# The binding surface of LolA, explored by mutating a minibinder

The starting design is a 63-residue minibinder that sets four strands, a helix and a C-terminal tail against LolA, an outer membrane lipoprotein carrier protein from a Vulcanimicrobiota bacterium.

Target sequence: MLRRLVPLALAAFLAVPSAPARADDLATVRAKVAGAMQGAKSFVVTTTASTGFTVTLTFVAPDRYHSSLAYGGGTRDIVLIGPVAYVSADGGQSYRKTDTPPAVLEAQSQLRNVPVDQLLPDKVLAGKSWGQFATTAAGPEKDQHLTCTYDKKTYRLNDCVNEGFSLVFSRYDDPANVVTIPTVASPAPR

Starting binder sequence: DLKVYRVRRLNPKTGEFEDVYVTDDYDKAVEFASKSFGIWLIEEEDEDGDPDAEILYFLRFRR

In silico complex, binder last:
Amino acid sequence: MLRRLVPLALAAFLAVPSAPARADDLATVRAKVAGAMQGAKSFVVTTTASTGFTVTLTFVAPDRYHSSLAYGGGTRDIVLIGPVAYVSADGGQSYRKTDTPPAVLEAQSQLRNVPVDQLLPDKVLAGKSWGQFATTAAGPEKDQHLTCTYDKKTYRLNDCVNEGFSLVFSRYDDPANVVTIPTVASPAPR
Amino acid sequence: DLKVYRVRRLNPKTGEFEDVYVTDDYDKAVEFASKSFGIWLIEEEDEDGDPDAEILYFLRFRR
């Protein structure tokens, strides 16, 4: 019998179960991570250099940032509240009020818009499996490549790392995250 | 008034801030630091020679 009712290929299509729900593809991870990070009301980023040097940044939506680091035997702080910056060289005892440079605010906003360039195999950290992707940052001499992990249920970033830096995202939507206008005296403008 | 802005970037391998740019224009100092990922410090030196440093923390991702 050379006349085959519905080619064997059609019968194979009918017999094939629906493809299992597959792992998210690049476009899906890109959208879900962006949505999760843009939707966060607050978080903390702890950036650690390979030598142990650390900067702590607190973000509160839509445009409030507080960065703190140790330098010169004391603590240096910057508080950004939209178009206004408050800078302290004495550990928050006094602040100088200035305009936020647009380039600074734009750069800080990229914490909520980390590009998802390429999916990587999941990574196990502390007994938990994390989603993972590659991203690229502009460097002073050449591009710097980082790998980022994210929670596979919430799509919130966990860390972004390379050989020089570790950025750890934490304390999402923690009500203790507060960035307010400093109440101490402001010095004269520049 | 002799104000100079020193733009420093943290070297993650040494843990030291390195001078990478010097200008008398604060906006140029910020622009220079804003181009690249890193932990940046802009330090103002006036005629007294006492530095007054600002922290700038930048994540500049390629798009």
């Amino acid at each position: 019998m050379l006349r085959r009712l519905v080619p064997l290929a059609l019968a194979a299509f009918l017999a094939v179960p629906s493809a299992p729900a597959r792992a998210d593809d690049l476009a899906t991870v890109r959208a879900k991570v962006a949505g999760a990070m843009q939707g966060a009301k607050s978080f903390v980023v702890t950036t650690t250099a390979s030598t142990g040097f650390t900067v702590t940044l607190t973000f509160v939506a839509p445009d409030r940032y507080h960065s703190s680091l140790a330098y010169g035997g004391g603590t240096r702080d910057i508080v950004l509240i939209g178009p206004v910056a408050y800078v302290s060289a004495d550990g928050g005892q006094s602040y100088r009020k200035t305009d936020t440079p647009p380039a600074v605010l734009e750069a800080q906003s990229q914490l909520r818009n980390v590009p998802v360039d390429q999916l990587l195999p999941d990574k196990v950290l502390a007994g938990k499996s994390w989603g993972q992707f590659a991203t690229t940052a502009a460097g002073p001499e050449k591009d710097q490549h980082l790998t980022c992990t994210y929670d596979k249920k919430t799509y919130r970033l966990n860390d972004c790392v390379n050989e020089g830096f570790s950025l750890v995202f934490s304390r999402y939507d923690d009500p203790a995250n507060v960035v307010t206008i400093p109440t101490v005296a402001s010095p004269a403008p520049r | 008034d002799l104000k100079v802005y020193r733009v420093r970037r943290l070297n993650p391998k040494t843990g030291e801030f390195e001078d990478v740019y010097v200008t008398d224009d604060y906006d140029k100092a910020v622009e220079f630091a804003s181009k690249s990922f890193g932990i940046w410090l802009i330090e103002e030196e006036d005629e007294d020679g006492d530095p007054d440093a600002e922290i700038l923390y930048f994540l500049r991702f390629r798009r």

Binder L10, F17, I39 and Y57 lie on the target's sheet, around its T47, F53 and Y71. Binder F58 meets the target helix at V104 and A107, while binder F37 and the tail reach the target loop around A138. Every structure and binding effect described here is a computational prediction, not a measurement. Each trial mutates the template, the best binder so far, which changes only when a trial improves on it.

## The tail and the target's sheet

With F17→A + E54→A + R60→P + F61→I, the binder is predicted to hold the target about as firmly. Salt bridges to target R96 and E106 disappear, as does binder F17's packing on target F53. Binder F37 gains target L146, but these contacts hardly explain the tolerance.

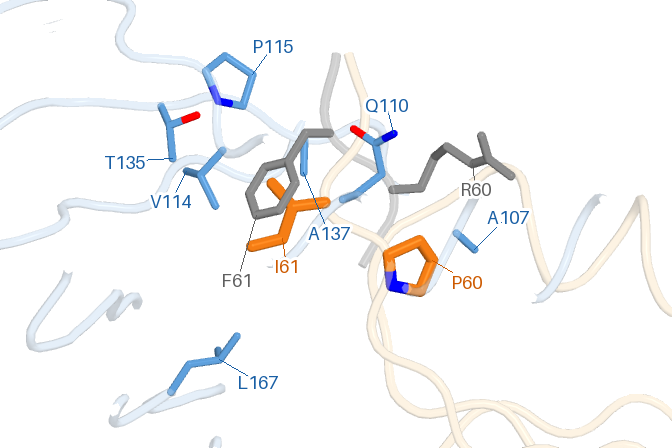
F61→I and R60→P near target Q110, V114 and P115, with old side chains gray, new ones orange and target residues blue. Each close-up shows one of several predicted models, with close polar atoms joined by dashes; the text counts only contacts that most of the models share.

When I39→T + L41→F + L59→W + R63→K enters the template, predicted binding is greatly weakened. The polar threonine on the third strand loses target V55 and F165. The tryptophan adds target A137 and F165 to the leucine's contacts, yet may be too bulky there.

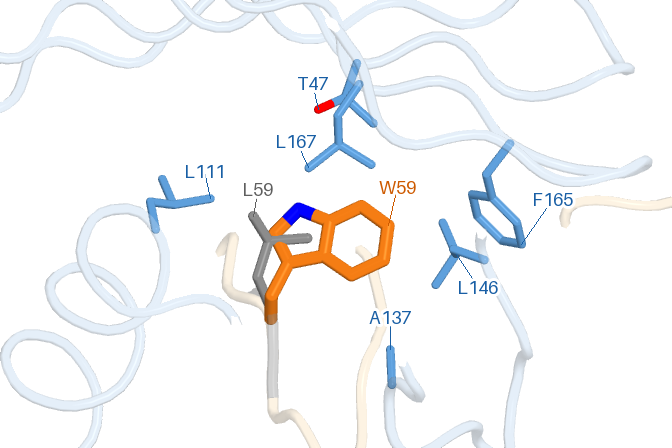
L59→W among target L111, A137, F165 and L167.

Given P12→Y + G15→T + S34→F + F58→A, the binder is predicted to bind worse. The phenylalanine engages the target helix, but alanine at 58 abandons it, and the loop's backbone hydrogen bond moves from target S50 to T51.

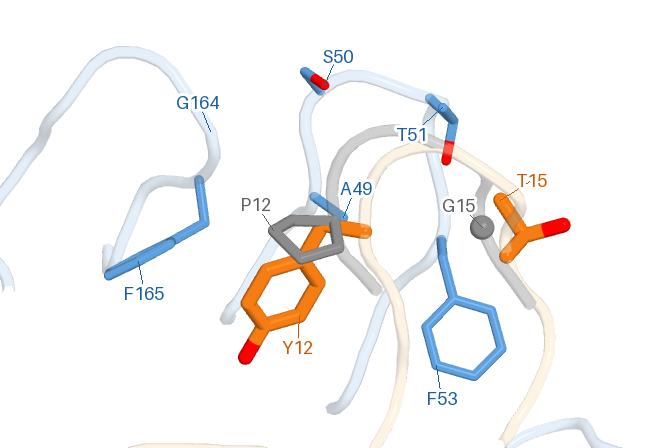
P12→Y and G15→T beside target A49, S50, T51 and F165.

## The fourth strand and the target helix

With L10→F + G15→A + F58→Y + R63→Q, the modelled grip is about the same. Binder F10 spreads onto target A49 and F165, while Y58 trades target V104 and A107 for Q108. Gains and losses may roughly cancel.

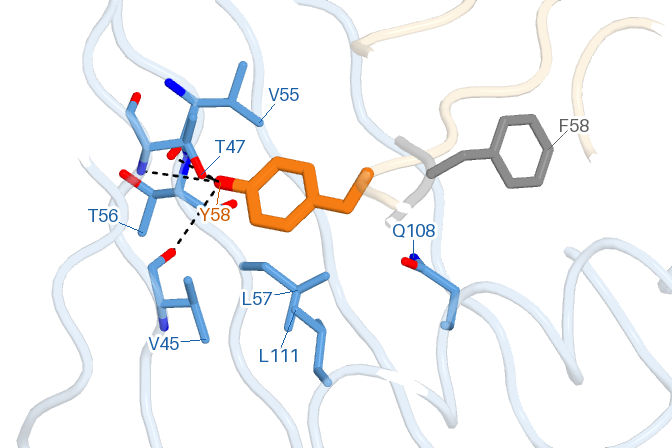
F58→Y near target T47, Q108 and L111.

When S34→T + Y57→G + F58→Y + R60→S is introduced, predicted binding improves, and this becomes the template. Binder T34 settles against target A103, V104 and A107, and Y58 covers V104, A107 and Q108. Glycine gives up Y57's hydrogen bond to target T47. Since F58→Y also appeared in an unchanged result, it may need the room that glycine leaves.

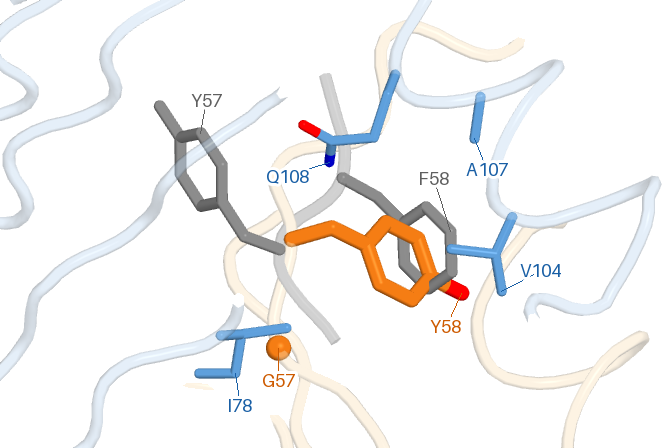
Y57→G and F58→Y near target I78, V104, A107 and Q108, with the old binder laid onto the new pose.

Given L10→A + F17→I + L41→Y + L56→F, the binder is expected to bind worse. Binder residue 10 loses target F165, and residue 17 loses L69 and Y71. The new contact between binder F56 and target V104 apparently cannot offset this thinner cover of the sheet.

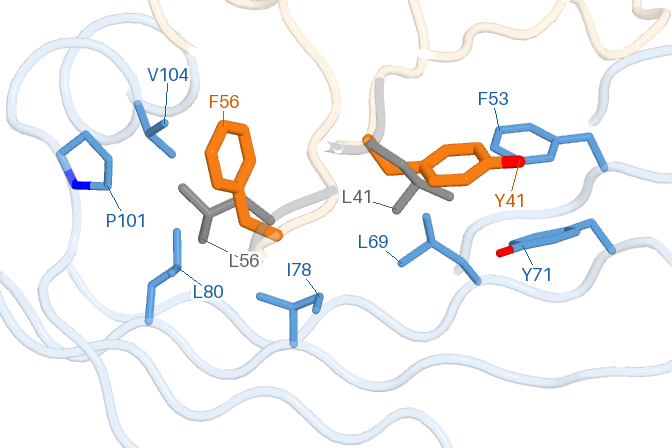
L56→F and L41→Y near target L69, Y71, I78 and V104.

## The loops and their neighbors

With S36→P + D50→N + L59→G + F61→I, the binder is predicted to hold more firmly and becomes the template. Proline stays against target G139 and P140, while binder F37 gains a backbone hydrogen bond to target Q144. Residues 59 and 61 withdraw from target L167, with I61 resting on Q110 and V114. A slimmer, more flexible tail may let the binder seat better.

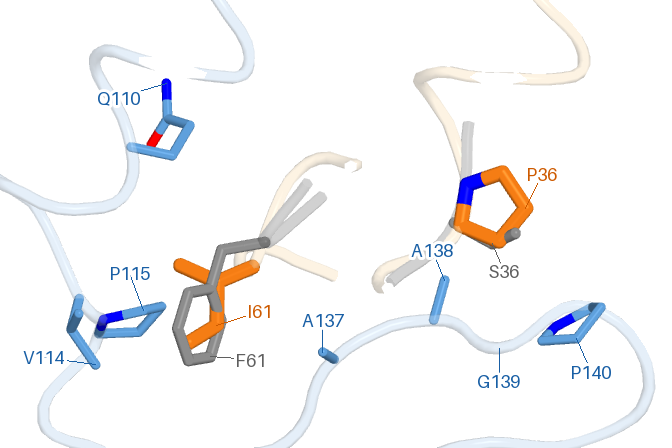
F61→I and S36→P near target Q110, V114, G139 and P140.

When T34→I + Y58→F + R62→D + R63→G is introduced, modelled binding weakens. In this template, binder Y58 reaches the target's sheet and hydrogen-bonds to its T47, which phenylalanine's side chain cannot do. The tail also loses hydrogen bonds to target Q110 and N113 and a salt bridge to D143.

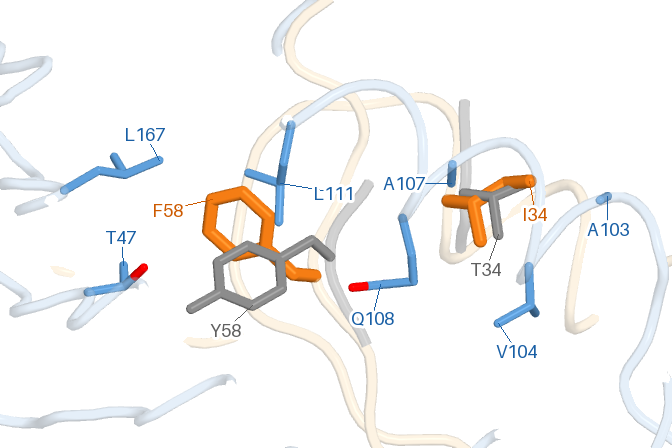
Y58→F and T34→I near target T47, A103, A107 and Q108.

Given F17→I + E44→W + Y58→H + R63→S, the binder is predicted to bind worse. Histidine keeps the hydrogen bond to target T47 but loses V55, L57 and L111, suggesting that hydrophobic reach matters too. Salt bridges to target R96 and D143 also go.

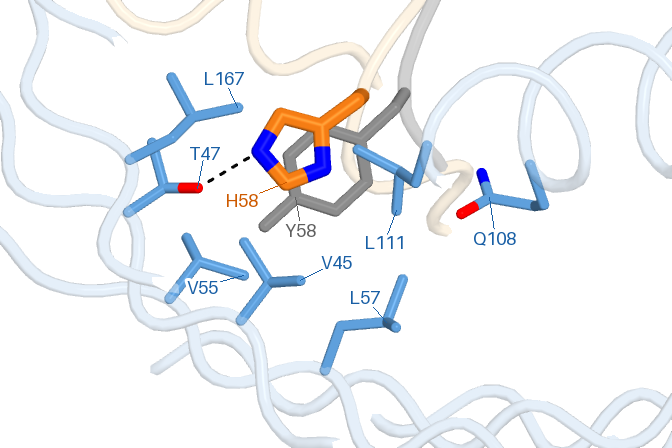
Y58→H among target T47, V55, L57 and L111.

With R9→V + E44→W + L56→A + G59→F, the predicted hold is far looser. The binder shifts position, and alanine leaves target S67, L69, R76 and I78, which leucine covered. Binder F59 reaches target L111 and L167, but its bulk may help displace the strand.

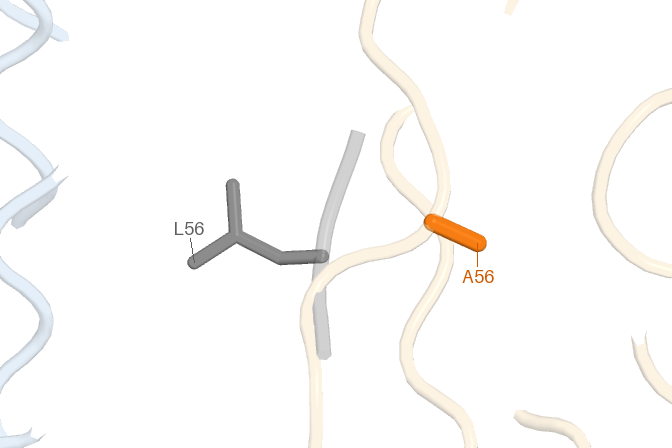
L56→A, with the old binder laid onto the new pose and no target residue close enough to be drawn.

## Polar and hydrophobic contacts along the groove

When F17→E + A53→P + E54→A + Y58→F is introduced, computed binding is greatly weakened. Binder E17 pairs with target R76 as residue 54 loses that salt bridge, but it cannot replace the ring's packing on target F53. Residue 58 again loses its hydrogen bond to target T47.

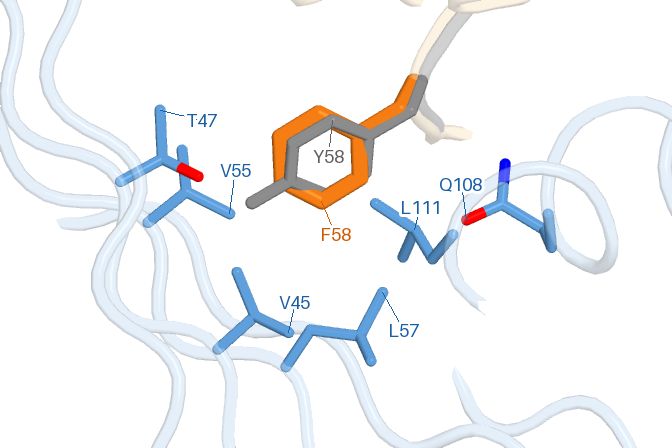
Y58→F beside target T47, V55, L57 and L111.

Given R8→V + V30→I + A53→S + G57→S, the binder is expected to bind worse. Isoleucine still rests on target P101, and S57 adds no contact. Binder W40 loses target V104, and F37 its hydrogen bond to target Q144, though no single cause stands out.

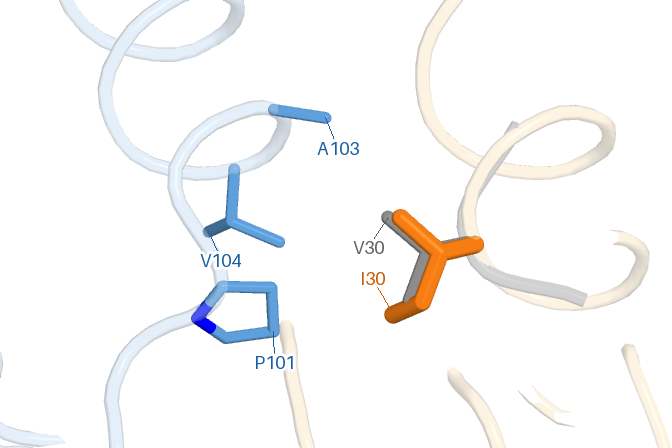
V30→I beside target P101, A103 and V104.

With K3→N + L10→R + T14→Y + I39→L, the modelled grip is far weaker. Arginine hydrogen-bonds to the backbone of target G164 but brings charge beside aromatic F53 and F165, which may be costly. Leucine trades target T47 for F53.

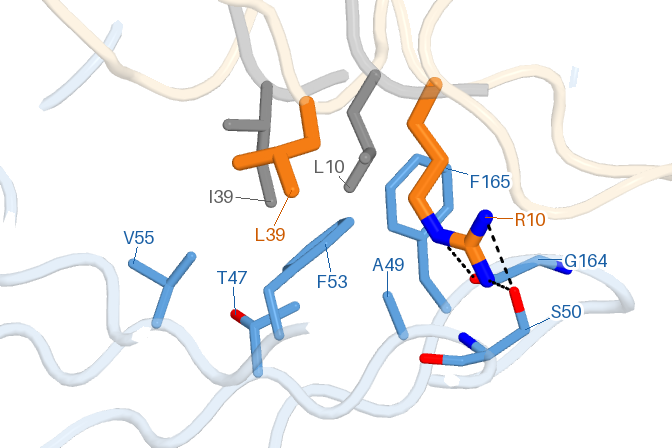
L10→R and I39→L near target T47, F53, G164 and F165.

When V30→T + I39→M + I55→F + Y58→F enters the template, predicted binding weakens. Methionine keeps the isoleucine's contacts, but binder F55 leaves target I78. Binder F58 moves toward target F165 and L167, losing the hydrogen bonds to T47 and Q108 that probably anchor the tyrosine.

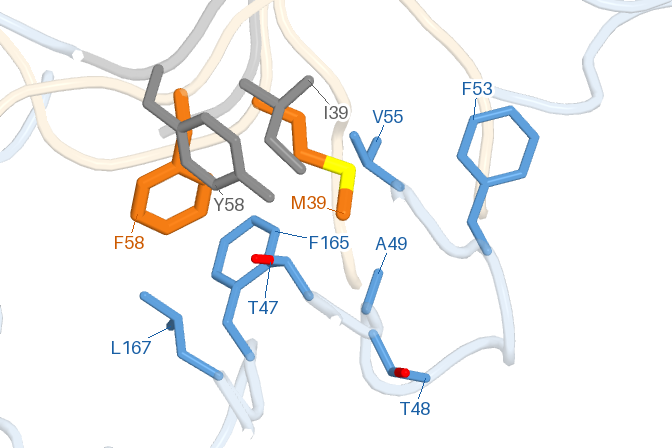
Y58→F and I39→M near target T47, V55, F165 and L167.

Given T34→Y + L41→F + Y58→I + R62→L, the binder is predicted to bind far worse. Isoleucine retains only target V55 and L57, and binder Y34 loses target V104. Leucine's side chain has no polar group to replace the arginine's hydrogen bonds to target Q110 and N113.

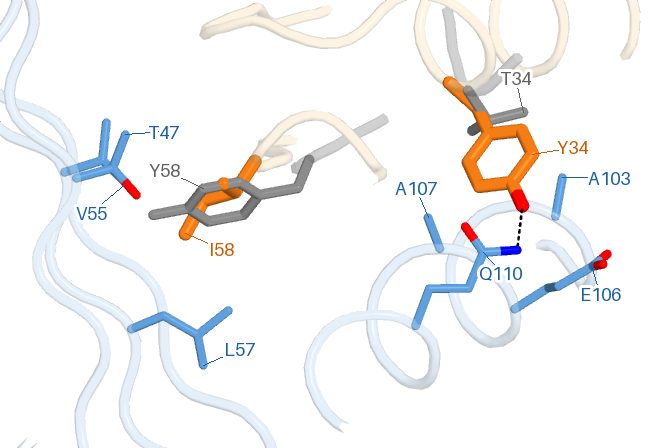
Y58→I and T34→Y near target V55, L57 and A107.

With R9→F + P12→I + Y58→W + S60→V, the binder is predicted to hold far less firmly. Tryptophan extends to target V45 but forfeits the hydrogen bonds to T47 and Q108, so size alone seems insufficient. Binder I12 loses the backbone bonding to target S50.

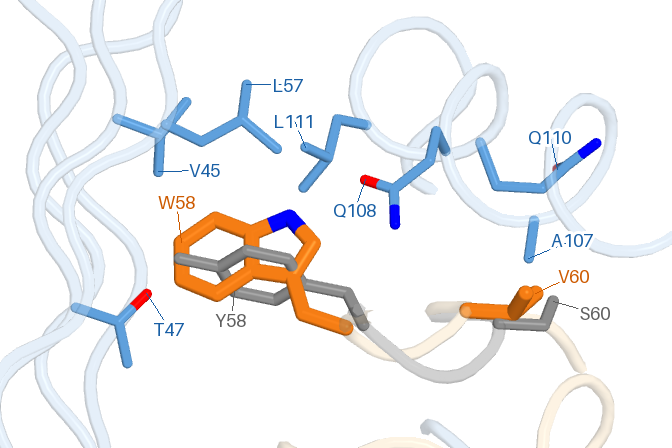
Y58→W and S60→V near target V45, T47, Q108 and Q110.

## The rim of the interface

When V4→T + Y26→F + D52→E + R62→E is introduced, predicted binding improves, giving a new template. Despite the reversed charge, binder E62 still hydrogen-bonds to target N113 and packs on P115; the shorter aspartate did neither, suggesting that reach counts more than charge. Binder E16 and F17 gain hydrogen bonds to target Y71, although residue 52 loses its salt bridge to target R96.

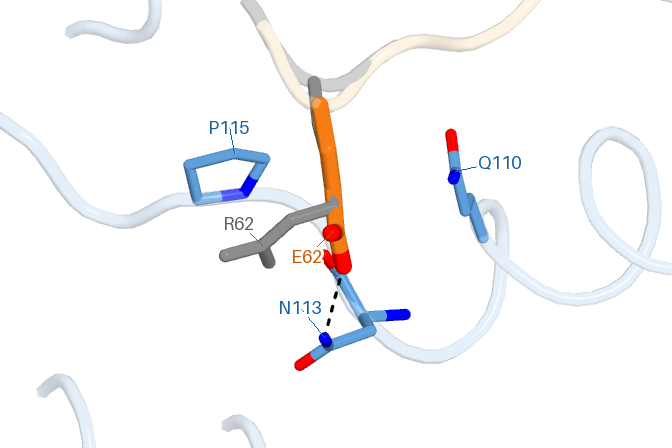
R62→E beside target Q110, N113 and P115.

Given P12→E + F26→L + V30→F + G57→N, the binder is expected to bind far worse. Binder L26 loses target P101, and the hydrogen bonds to target Y71 vanish. Glutamate keeps the proline's contacts but puts charge against target F165, while asparagine may crowd position 57.

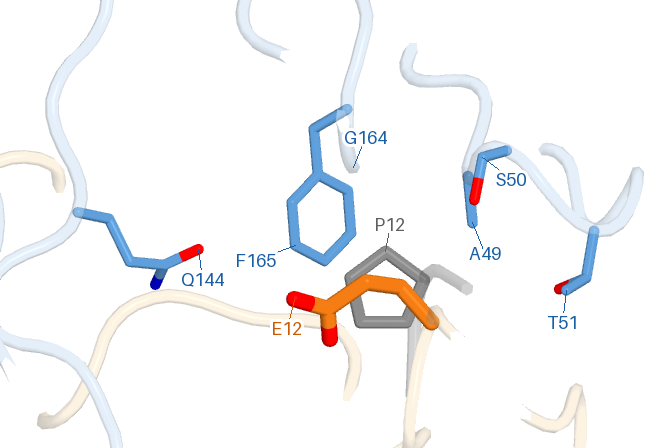
P12→E near target S50, G164 and F165.

## What LolA asks of a binder

The best design, predicted to bind far better than the start, combines S34→T + Y57→G + F58→Y + R60→S, then S36→P + D50→N + L59→G + F61→I, then V4→T + Y26→F + D52→E + R62→E.

Final binder sequence: DLKTYRVRRLNPKTGEFEDVYVTDDFDKAVEFATKPFGIWLIEEEDEDGNPEAEILGYGSIER

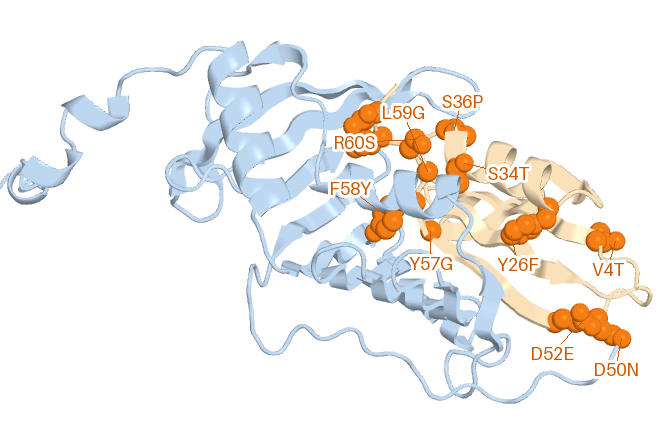
The final complex, with the target pale blue, the binder pale orange and side chains that differ from the start as orange spheres.

Because mutations came in groups, individual preferences remain inferences. The predictions favor tyrosine at binder position 58, hydrogen-bonded to target T47 and packed on V55, L57 and L111, with glycines on either side. They favor hydrophobic cover of the target's sheet by binder L10, P12, F17, I39 and L56, and retain binder F37 against target A137 and L167. The target helix appears to suit modest side chains such as binder V30 and T34, while target Q110 and N113 suit a long polar residue at binder 62.

The predictions disfavor replacing binder Y58, adding a side chain at 57 or an aromatic ring at 59, shortening L56, and placing charge at 10, 12 or 17, against the target's aromatic patch.